# Changing a minibinder against ribonuclease P protein

The target was the ribonuclease P protein component from Bacteria candidate phyla.

Target sequence: MLPKEKRLKRQREFIQVYRKGKVCRIDPLTVHALPASDLKVAFVVPKSVGKAVVRNRLKRRLSEAVRLNQDLFQNHHLIFRIEKDALPEKFSQLEELIRKVARGIYDQGPDPHN

Starting binder: QSLAEIIALLRSNDEEVREEGARAFISFLRRNRSEARYSTDALDPIFSFIDEHEDDEDDEEISDLVSGLWDAFLYILDKMKQ

Here is the predicted structure of the unmutated complex.
Amino acid sequence: MLPKEKRLKRQREFIQVYRKGKVCRIDPLTVHALPASDLKVAFVVPKSVGKAVVRNRLKRRLSEAVRLNQDLFQNHHLIFRIEKDALPEKFSQLEELIRKVARGIYDQGPDPHN
Amino acid sequence: QSLAEIIALLRSNDEEVREEGARAFISFLRRNRSEARYSTDALDPIFSFIDEHEDDEDDEEISDLVSGLWDAFLYILDKMKQ
């Protein structure tokens, strides 16, 4: 779990990200991202996704992946929405999913990689 | 039960009363969907409830309330955009 100082703990902070943030949709995630001077995150799992144990496991797994890869999201406030019970089962695949999200947030055009 | 009474429950110093307020608000908004645009006074206390219980994942009832409040919170925000 991310430490409390890296969580969106004020409703006004959350609302700013929700309304003004860039939206990146990479199934099963919808991510709102707003440039900021620090890193703060919230994780949202709709009730329709499943039972409490399922929702809590999804949130825990995604939160851990983000915690271990914080460099991908520096200087942003983010809302991670998990829209369905379809996160990759392997942790390495989950990390690749969030790398795709990070690229979608920063990408101004195709990167012809070298 | 009026919206004002429900908000007062959500702001109580007693955790069990706040839980009752959370259940009441979710039910209120489900039965009164058109009231979402007038429910902005609930945003702060329901967000505070969510934040207070973010780490209470092993309690199924609390987890259901948190997710229900998220659904309500986002629904209110979406209706206020109109």
């Amino acid at each position: 779990m991310l430490p409390k100082e890296k969580r969106l703990k004020r409703q006004r902070e959350f609302i700013q990200v929700y309304r003004k943030g860039k939206v990146c949709r990479i199934d099963p995630l919808t991510v709102h991202a707003l440039p900021a001077s620090d890193l703060k995150v919230a994780f949202v799992v709709p009730k329709s996704v499943g039972k409490a144990v399922v929702r809590n496991r999804l949130k825990r797994r995604l939160s851990e992946a983000v915690r271990l890869n914080q460099d991908l999201f520096q200087n942003h406030h983010l809302i991670f929405r998990i829209e369905k019970d379809a996160l990759p089962e392997k942790f390495s695949q989950l990390e690749e999913l969030i790398r795709k999200v990070a690229r979608g947030i920063y990408d101004q055009g195709p990167d012809p990689h070298n | 039960q009026s919206l004002a009474e429900i908000i007062a429950l959500l702001r109580s110093n007693d955790e069990e009363v706040r839980e009752e307020g959370a259940r009441a608000f979710i039910s209120f908004l489900r039965r009164n969907r058109s009231e979402a645009r007038y429910s902005t006074d609930a945003l702060d206390p329901i967000f505070s409830f969510i934040d207070e219980h973010e780490d209470d994942e092993d309690d199924e009832e609390i987890s259901d309330l948190v997710s229900g409040l998220w659904d309500a919170f986002l629904y209110i925000l979406d209706k206020m955009k109109q």

All structures and binding outcomes here were predicted by computation, and none was measured.

1. The first variant changed the starting binder by Asp44Pro, Asp55Asn and Asp78Tyr. Asp44 had grazed target Gln11, loop residue Asp55 had formed a salt bridge with target Arg7, and Asp78 had hydrogen-bonded to target Tyr18. The variant underperformed in silico, so the start remained the incumbent. Pro44 packed against Gln11, but Asn55 only brushed target Met1 and Tyr78 found no steady partner. Losing those polar links probably outweighed a new bridge from binder Asp51 to Arg7.

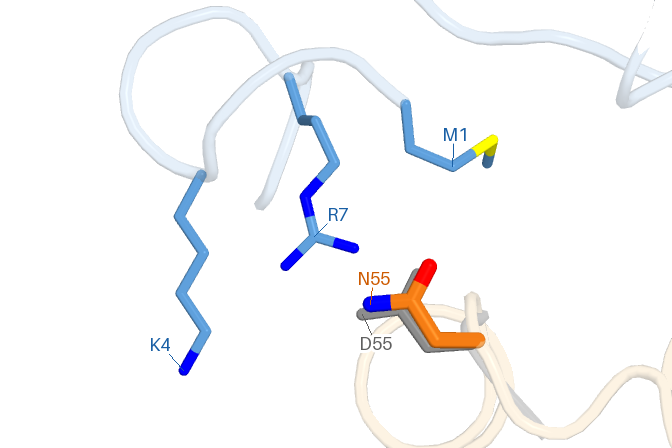
Asp55Asn is shown with the old side chain gray, the new one orange, and target Met1, Lys4 and Arg7 blue. In every panel, a dashed line is a polar contact in that particular model; the text goes by what most predictions agree on, which may be fewer bonds.

2. Next came Asp55Ser and Glu57Met in the loop, with Asp64Glu and Asp71Arg in helix 4. The first three positions had bridged to target Arg7, Arg60 and Arg55, respectively, while Asp71 had skimmed target Pro46 and Lys47. The calculation strongly disfavored this variant and could not place it reliably. Removing acids and adding arginine plausibly suited this basic surface poorly.

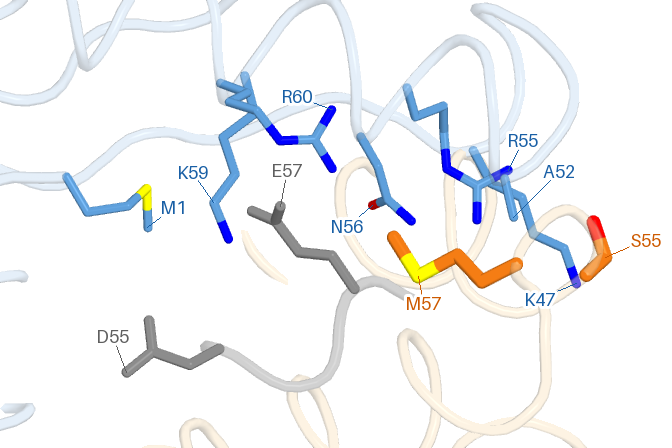
Glu57Met and Asp55Ser are overlaid on the incumbent's pose near target Met1, Asn56 and Arg60.

3. Phe47Leu, Glu57Phe and Asp71Met were combined. Phe47, in helix 3, had rested against target Lys9, Arg10, Gln11 and Phe14, and Glu57 had touched target Asn56 as well as Arg60. Binding was predicted to be greatly impaired. Leu47 no longer reached Phe14, Phe57 traded the salt bridge for broader packing, and Met71 met target Pro46. The added contacts apparently could not replace those lost.

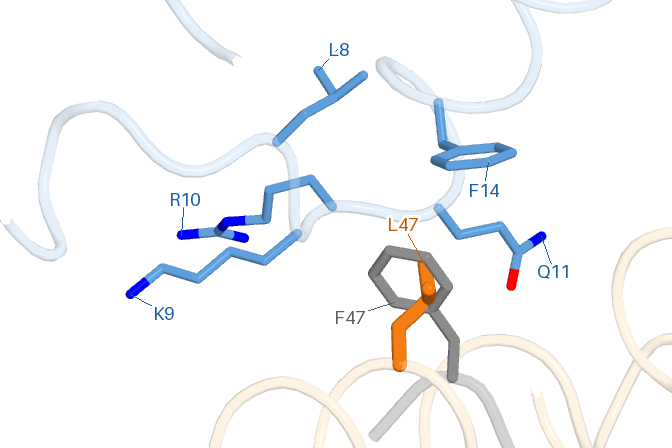
Phe47Leu appears beside target Lys9, Arg10, Gln11 and Phe14.

4. This variant carried Glu57Trp, Asp71Ile and Leu74Val, altering the same two acids and a helix 4 leucine that had lain against target Phe14 and Tyr18. It underperformed badly in silico, with no dependable binding geometry. Lost negative charge and valine's shorter reach were both possible causes.

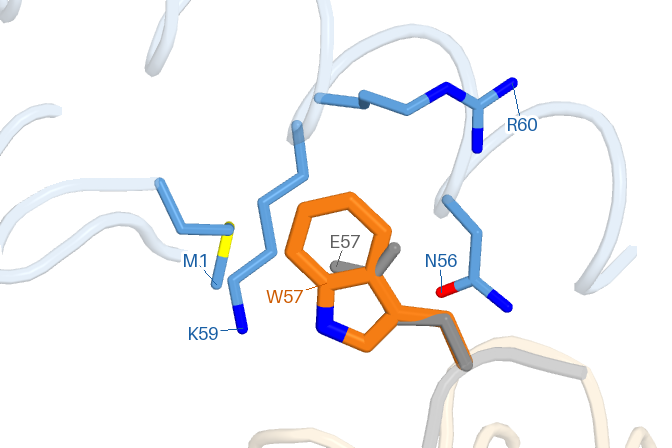
Glu57Trp is drawn with target Met1, Asn56, Lys59 and Arg60.

5. Ser67Arg, Leu77Arg and Asp78Gln all fell in helix 4. Ser67 had hydrogen-bonded to the target's Arg55 and Val45 backbone, Leu77 had covered target Ile15 and Tyr18, and Asp78 had also met Tyr18. The calculation heavily disfavored the set, and its placement was uncertain. One arginine may have faced like charges while the other intruded on a hydrophobic patch.

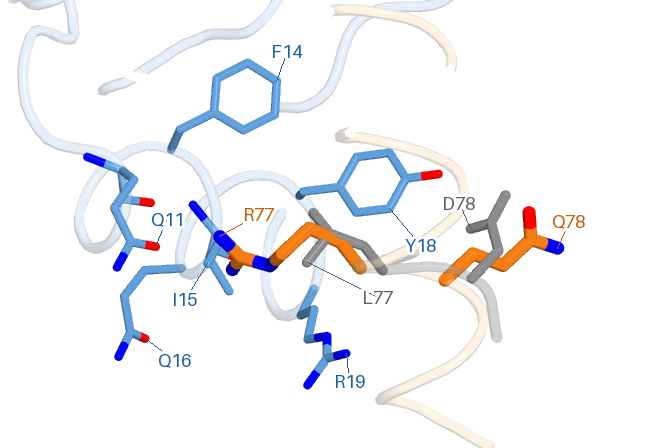
Leu77Arg and Asp78Gln are superimposed on the incumbent's pose beside target Ile15, Tyr18 and Arg19.

6. Leu43Met and Asp51Gln in helix 3 accompanied Glu57Trp and Leu77Phe. Leu43 had lightly touched target Gln11 and Ile15, and Asp51 had paired with target Lys9. These changes were predicted to impair binding. Trp57 spread over target Met1, Asn56, Lys59 and Arg60, and Phe77 lay on target Ile15, Tyr18 and Arg19. However, the bridges to Lys9 and Arg60 disappeared, suggesting that bulk was a poor exchange for charge pairing.

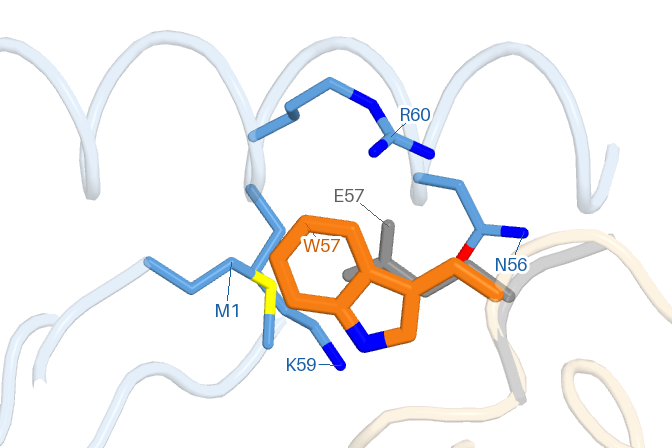
Target Met1, Asn56, Lys59 and Arg60 are shown around Glu57Trp.

7. Among Asp41Glu, Ile46Leu, Asp51Tyr and Asp56Glu, only the change at 51 affected a steady contact, the one with target Lys9. The variant underperformed the incumbent in silico. Tyr51 still lay against Lys9 but could not form a salt bridge, while binder Glu54 gained one to target Arg7. That exchange did not clearly explain the result.

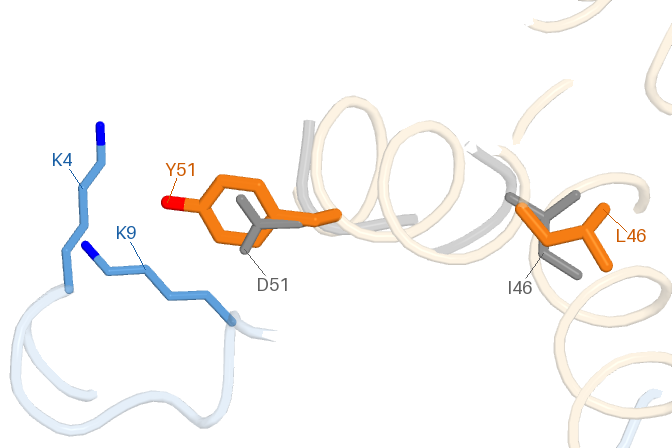
Asp51Tyr and Ile46Leu appear with target Lys4 and Lys9.

8. Phe47Asp and Leu77Ala replaced two hydrophobic contacts, alongside Glu54Asn and Glu60Lys. Loop residue Glu54 had bridged to target Lys59, and Glu60 had leaned on target Ala52. A large impairment of binding was predicted, and no trustworthy complex emerged. Stripping nonpolar surface from both helices was a likely contributor.

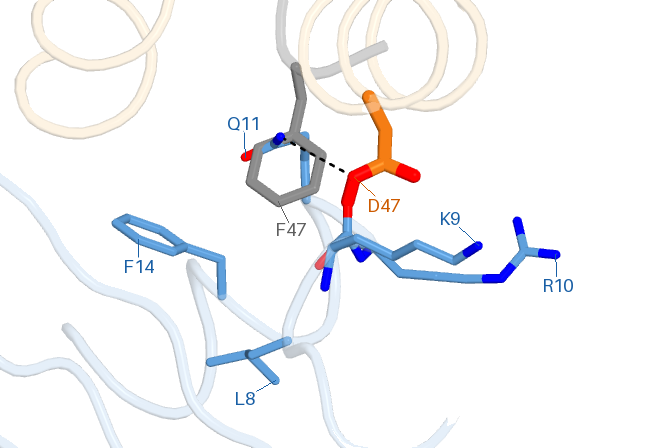
Phe47Asp is shown with the target stretch from Leu8 to Gln11, plus Phe14.

9. Glu54Lys, Asp64Glu and Leu77Met altered the respective partners of target Lys59, Arg55 and the Ile15–Tyr18 patch. The calculation strongly disfavored them, leaving the binding mode unresolved. Lys54 may have repelled Lys59, although the two milder substitutions could not be ruled out.

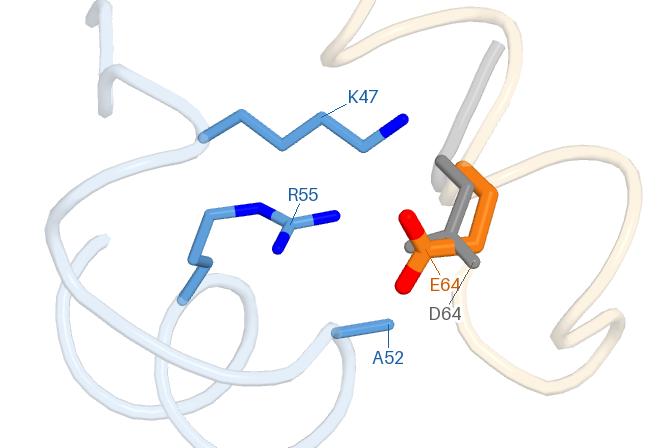
Asp64Glu is drawn near target Lys47, Ala52 and Arg55.

10. Asp44Gln, Asp55Asn, Glu57Asp and Leu77Val changed residues that had faced target Gln11, Arg7, Arg60 and Tyr18, respectively. In silico, the variant underperformed by a wide margin. Gln44 gained hydrogen bonding to Gln11, and Asp57 kept the Arg60 bridge. Asn55 gave up the Arg7 bridge, though binder Asp51 gained one, and Val77 lost a backbone hydrogen bond to target Arg19. Positions 55 and 77 were thus the likelier causes.

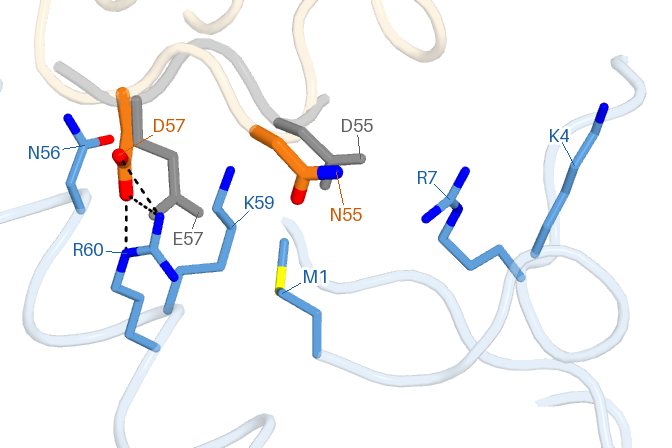
Glu57Asp and Asp55Asn appear with target Arg7, Asn56 and Arg60.

11. Helix 4 received Ser63Tyr, Ser67Phe, Trp70Asp and Lys81Tyr. Both serines had hydrogen-bonded to target Arg55, Trp70 had sat against target Phe14 and Val44, and Lys81 had grazed target Arg19. The changes were predicted to impair binding severely, and the binder could not be positioned with confidence. The new rings may have crowded the serine sites, while aspartate offered little to hydrophobic neighbors.

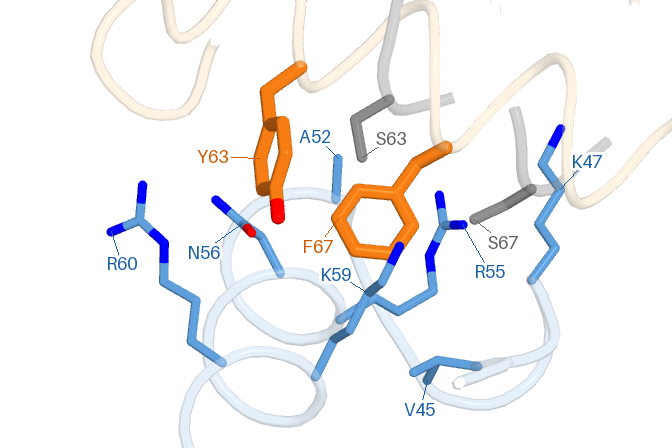
Ser67Phe and Ser63Tyr are shown near target Val45, Lys47, Arg55 and Asn56.

12. Arg33Pro, Phe47Tyr and Lys81Met came together. Arg33 had lacked a steady partner, Phe47 had lain along target Lys9 to Gln11 and Phe14, and Lys81 had scarcely reached target Arg19. The calculation favored this variant, which became the incumbent. Tyr47 kept the ring's contacts and added packing and a hydrogen bond to the backbone of target Leu8. Met81 settled on target Tyr18 and Arg19, and binder Leu77 reached Phe14. Extending existing contacts probably helped, though no change was tested alone.

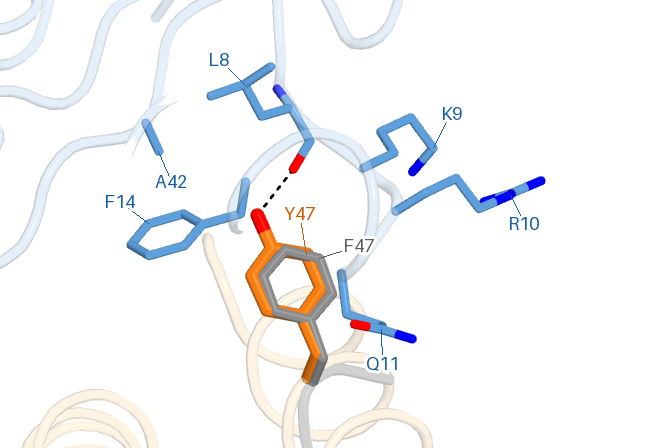
Phe47Tyr is drawn with target Leu8 to Gln11, Phe14 and Ala42.

13. Ser63Tyr, Trp70Ala and Leu74Val were made on the new incumbent. Ser63 had hydrogen-bonded to target Arg55 and Asn56, while Trp70 and Leu74 had shared target Phe14. The variant greatly underperformed in silico and gave no reliable arrangement. Shrinking both hydrophobic residues probably hollowed out the interface, and tyrosine may have been too large at 63.

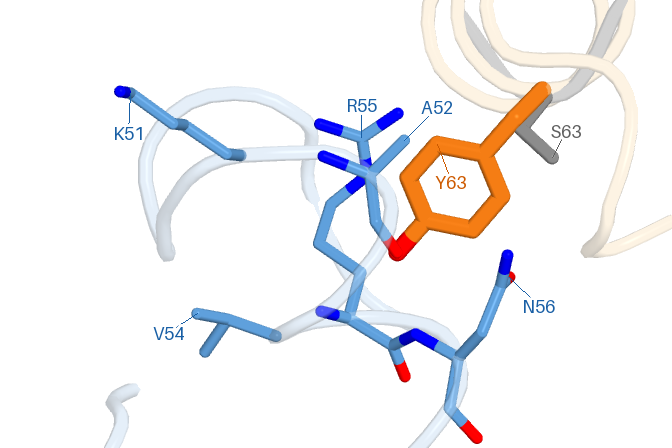
Ser63Tyr is laid onto the incumbent's pose near target Ala52, Arg55 and Asn56.

14. Asp51Ser, Glu54Asp, Glu57Asp and Asp64Glu changed the acids paired with target Lys9, Lys59, Arg60 and Arg55, respectively. Predicted binding was essentially unchanged, and the incumbent stayed. Ser51 hydrogen-bonded to the Lys9 backbone, and the other three kept their bridges, with Asp54 adding target Arg7 and Glu64 adding target Lys47. Contacts with target Ala52 and Val45 were lost elsewhere. These three acidic sites seemed to tolerate a change in length.

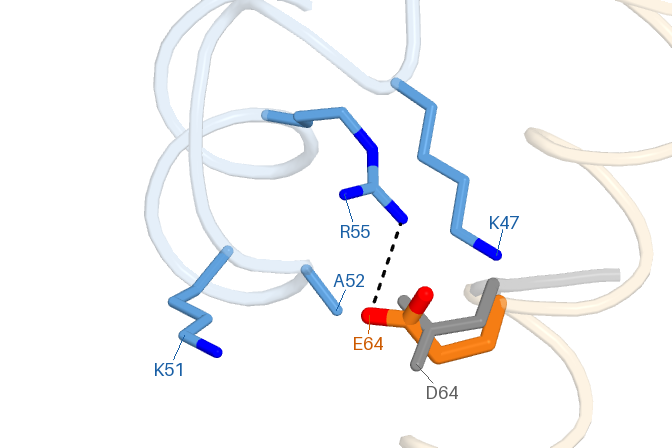
Asp64Glu appears beside target Lys47, Lys51, Ala52 and Arg55.

15. Asp51Tyr, Glu54Gln, Ser63Thr and Trp70Arg replaced partners of target Lys9, Lys59, Asn56 and Phe14, respectively. The calculation disfavored the combination. Tyr51 packed widely, against target Lys4, Arg7, Leu8 and Lys9, but the salt bridges from 51 and 54 were gone. Arg70 kept target Val44 and lost Phe14. Giving up that aromatic contact while making the binder more positive was a plausible cause.

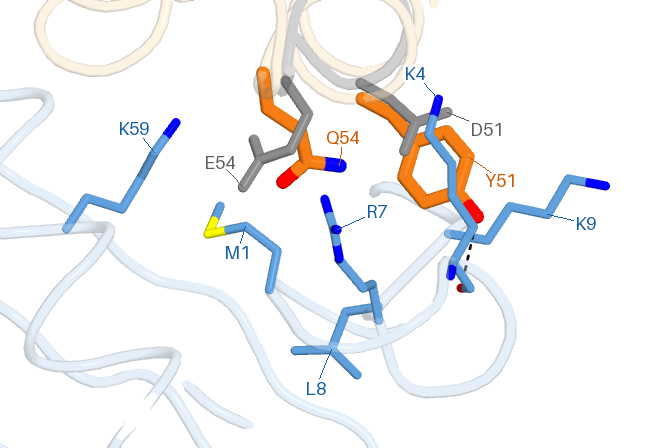
Asp51Tyr and Glu54Gln are shown with target Lys4, Arg7, Lys9 and Lys59.

16. This variant introduced Tyr38Asn, Asp44Glu, Glu54Gln and Gly68Ser. Tyr38 had made no lasting contact, Asp44 had rested on target Gln11, Glu54 had bridged to target Lys59, and Gly68 had brushed target Lys47. It outperformed the incumbent in silico, and all four changes were carried forward. Ser68 hydrogen-bonded to Lys47, Glu44 stayed on Gln11, and Gln54 kept only the backbone hydrogen bond to Lys59. Binder Ser67 lost its bond to target Val45. The new hydroxyl may have contributed, and the Lys59 salt bridge appeared dispensable.

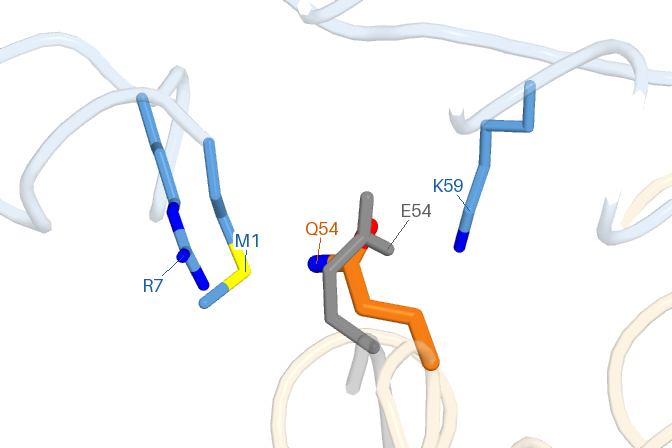
Glu54Gln is drawn near target Met1, Arg7 and Lys59.

17. Ser48Asn, Asp64Asn and Ile76Val followed. Only Asp64 had engaged the target steadily, touching its Lys47 and bridging to its Arg55. The calculation showed no clear preference, so the incumbent was retained. Asn64 hydrogen-bonded to Arg55, suggesting that a neutral polar group could serve there.

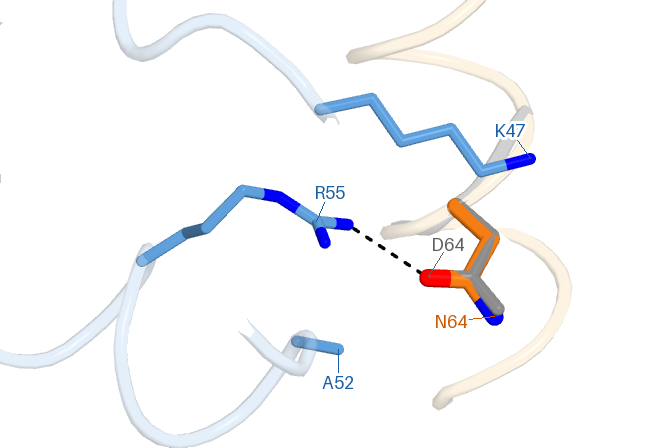
Asp64Asn appears with target Lys47, Ala52 and Arg55.

18. Glu44Ser, Tyr47Ser, Asp55Gln and Leu74Ile altered contacts with the target's Gln11, Leu8 to Gln11 stretch, Arg7 and Phe14–Tyr18 pair, respectively. They were predicted to impair binding sharply. Ser44 and Ile74 kept their partners, but Ser47 retained only Gln11, and Gln55 exchanged the Arg7 bridge for contact with target Met1. The missing ring and loop charge were the likeliest reasons.

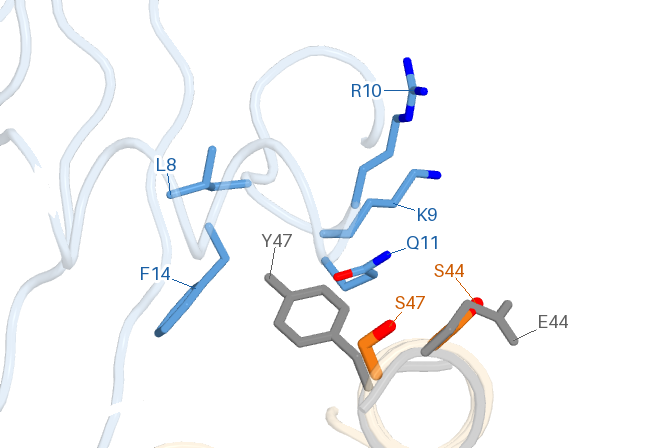
Tyr47Ser and Glu44Ser are shown beside target Leu8 to Gln11 and Phe14.

The best design by prediction was variant 16, which had a confidently modelled interface. It carried Arg33Pro, Phe47Tyr and Lys81Met from variant 12, plus Tyr38Asn, Asp44Glu, Glu54Gln and Gly68Ser.

Final binder: QSLAEIIALLRSNDEEVREEGARAFISFLRRNPSEARNSTDALEPIYSFIDEHQDDEDDEEISDLVSSLWDAFLYILDKMMQ

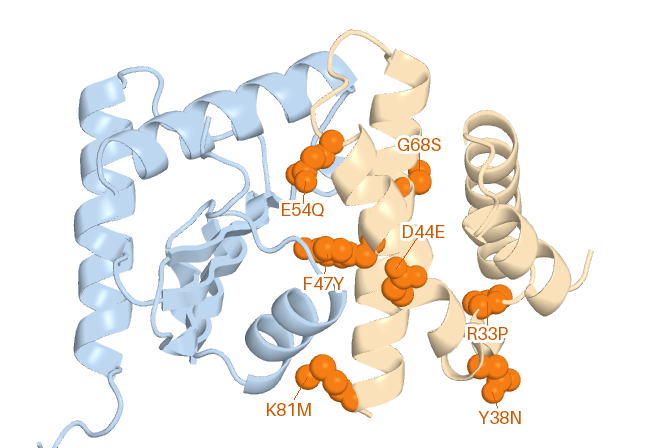
The final complex shows the target in pale blue and the binder in pale orange, with side chains that differ from the start as orange spheres.

Because changes always came in groups, the preferences at single positions remained inferences. The predictions favored hydrophobic cover for target Phe14, Ile15, Tyr18 and Val44, supplied by binder Trp70, Phe73, Leu74 and Leu77 and extended by Met81. They also favored an aromatic ring at binder position 47, where tyrosine could hydrogen-bond to the target backbone.

Against the target's basic residues, the calculation preferred acids at binder positions 55 and 57, facing target Arg7 and Arg60, and small polar serines at 63, 67 and 68, near target Lys47, Arg55 and Asn56. Binder positions 51, 54 and 64 were more forgiving, accepting serine, glutamine and asparagine, respectively, in some combinations. The predictions argued against removing the ring at 47, shrinking or charging the hydrophobic face of helix 4, putting bulky groups at 63 or 67, neutralizing 55 or 57, and adding lysine or arginine opposite this already positive surface.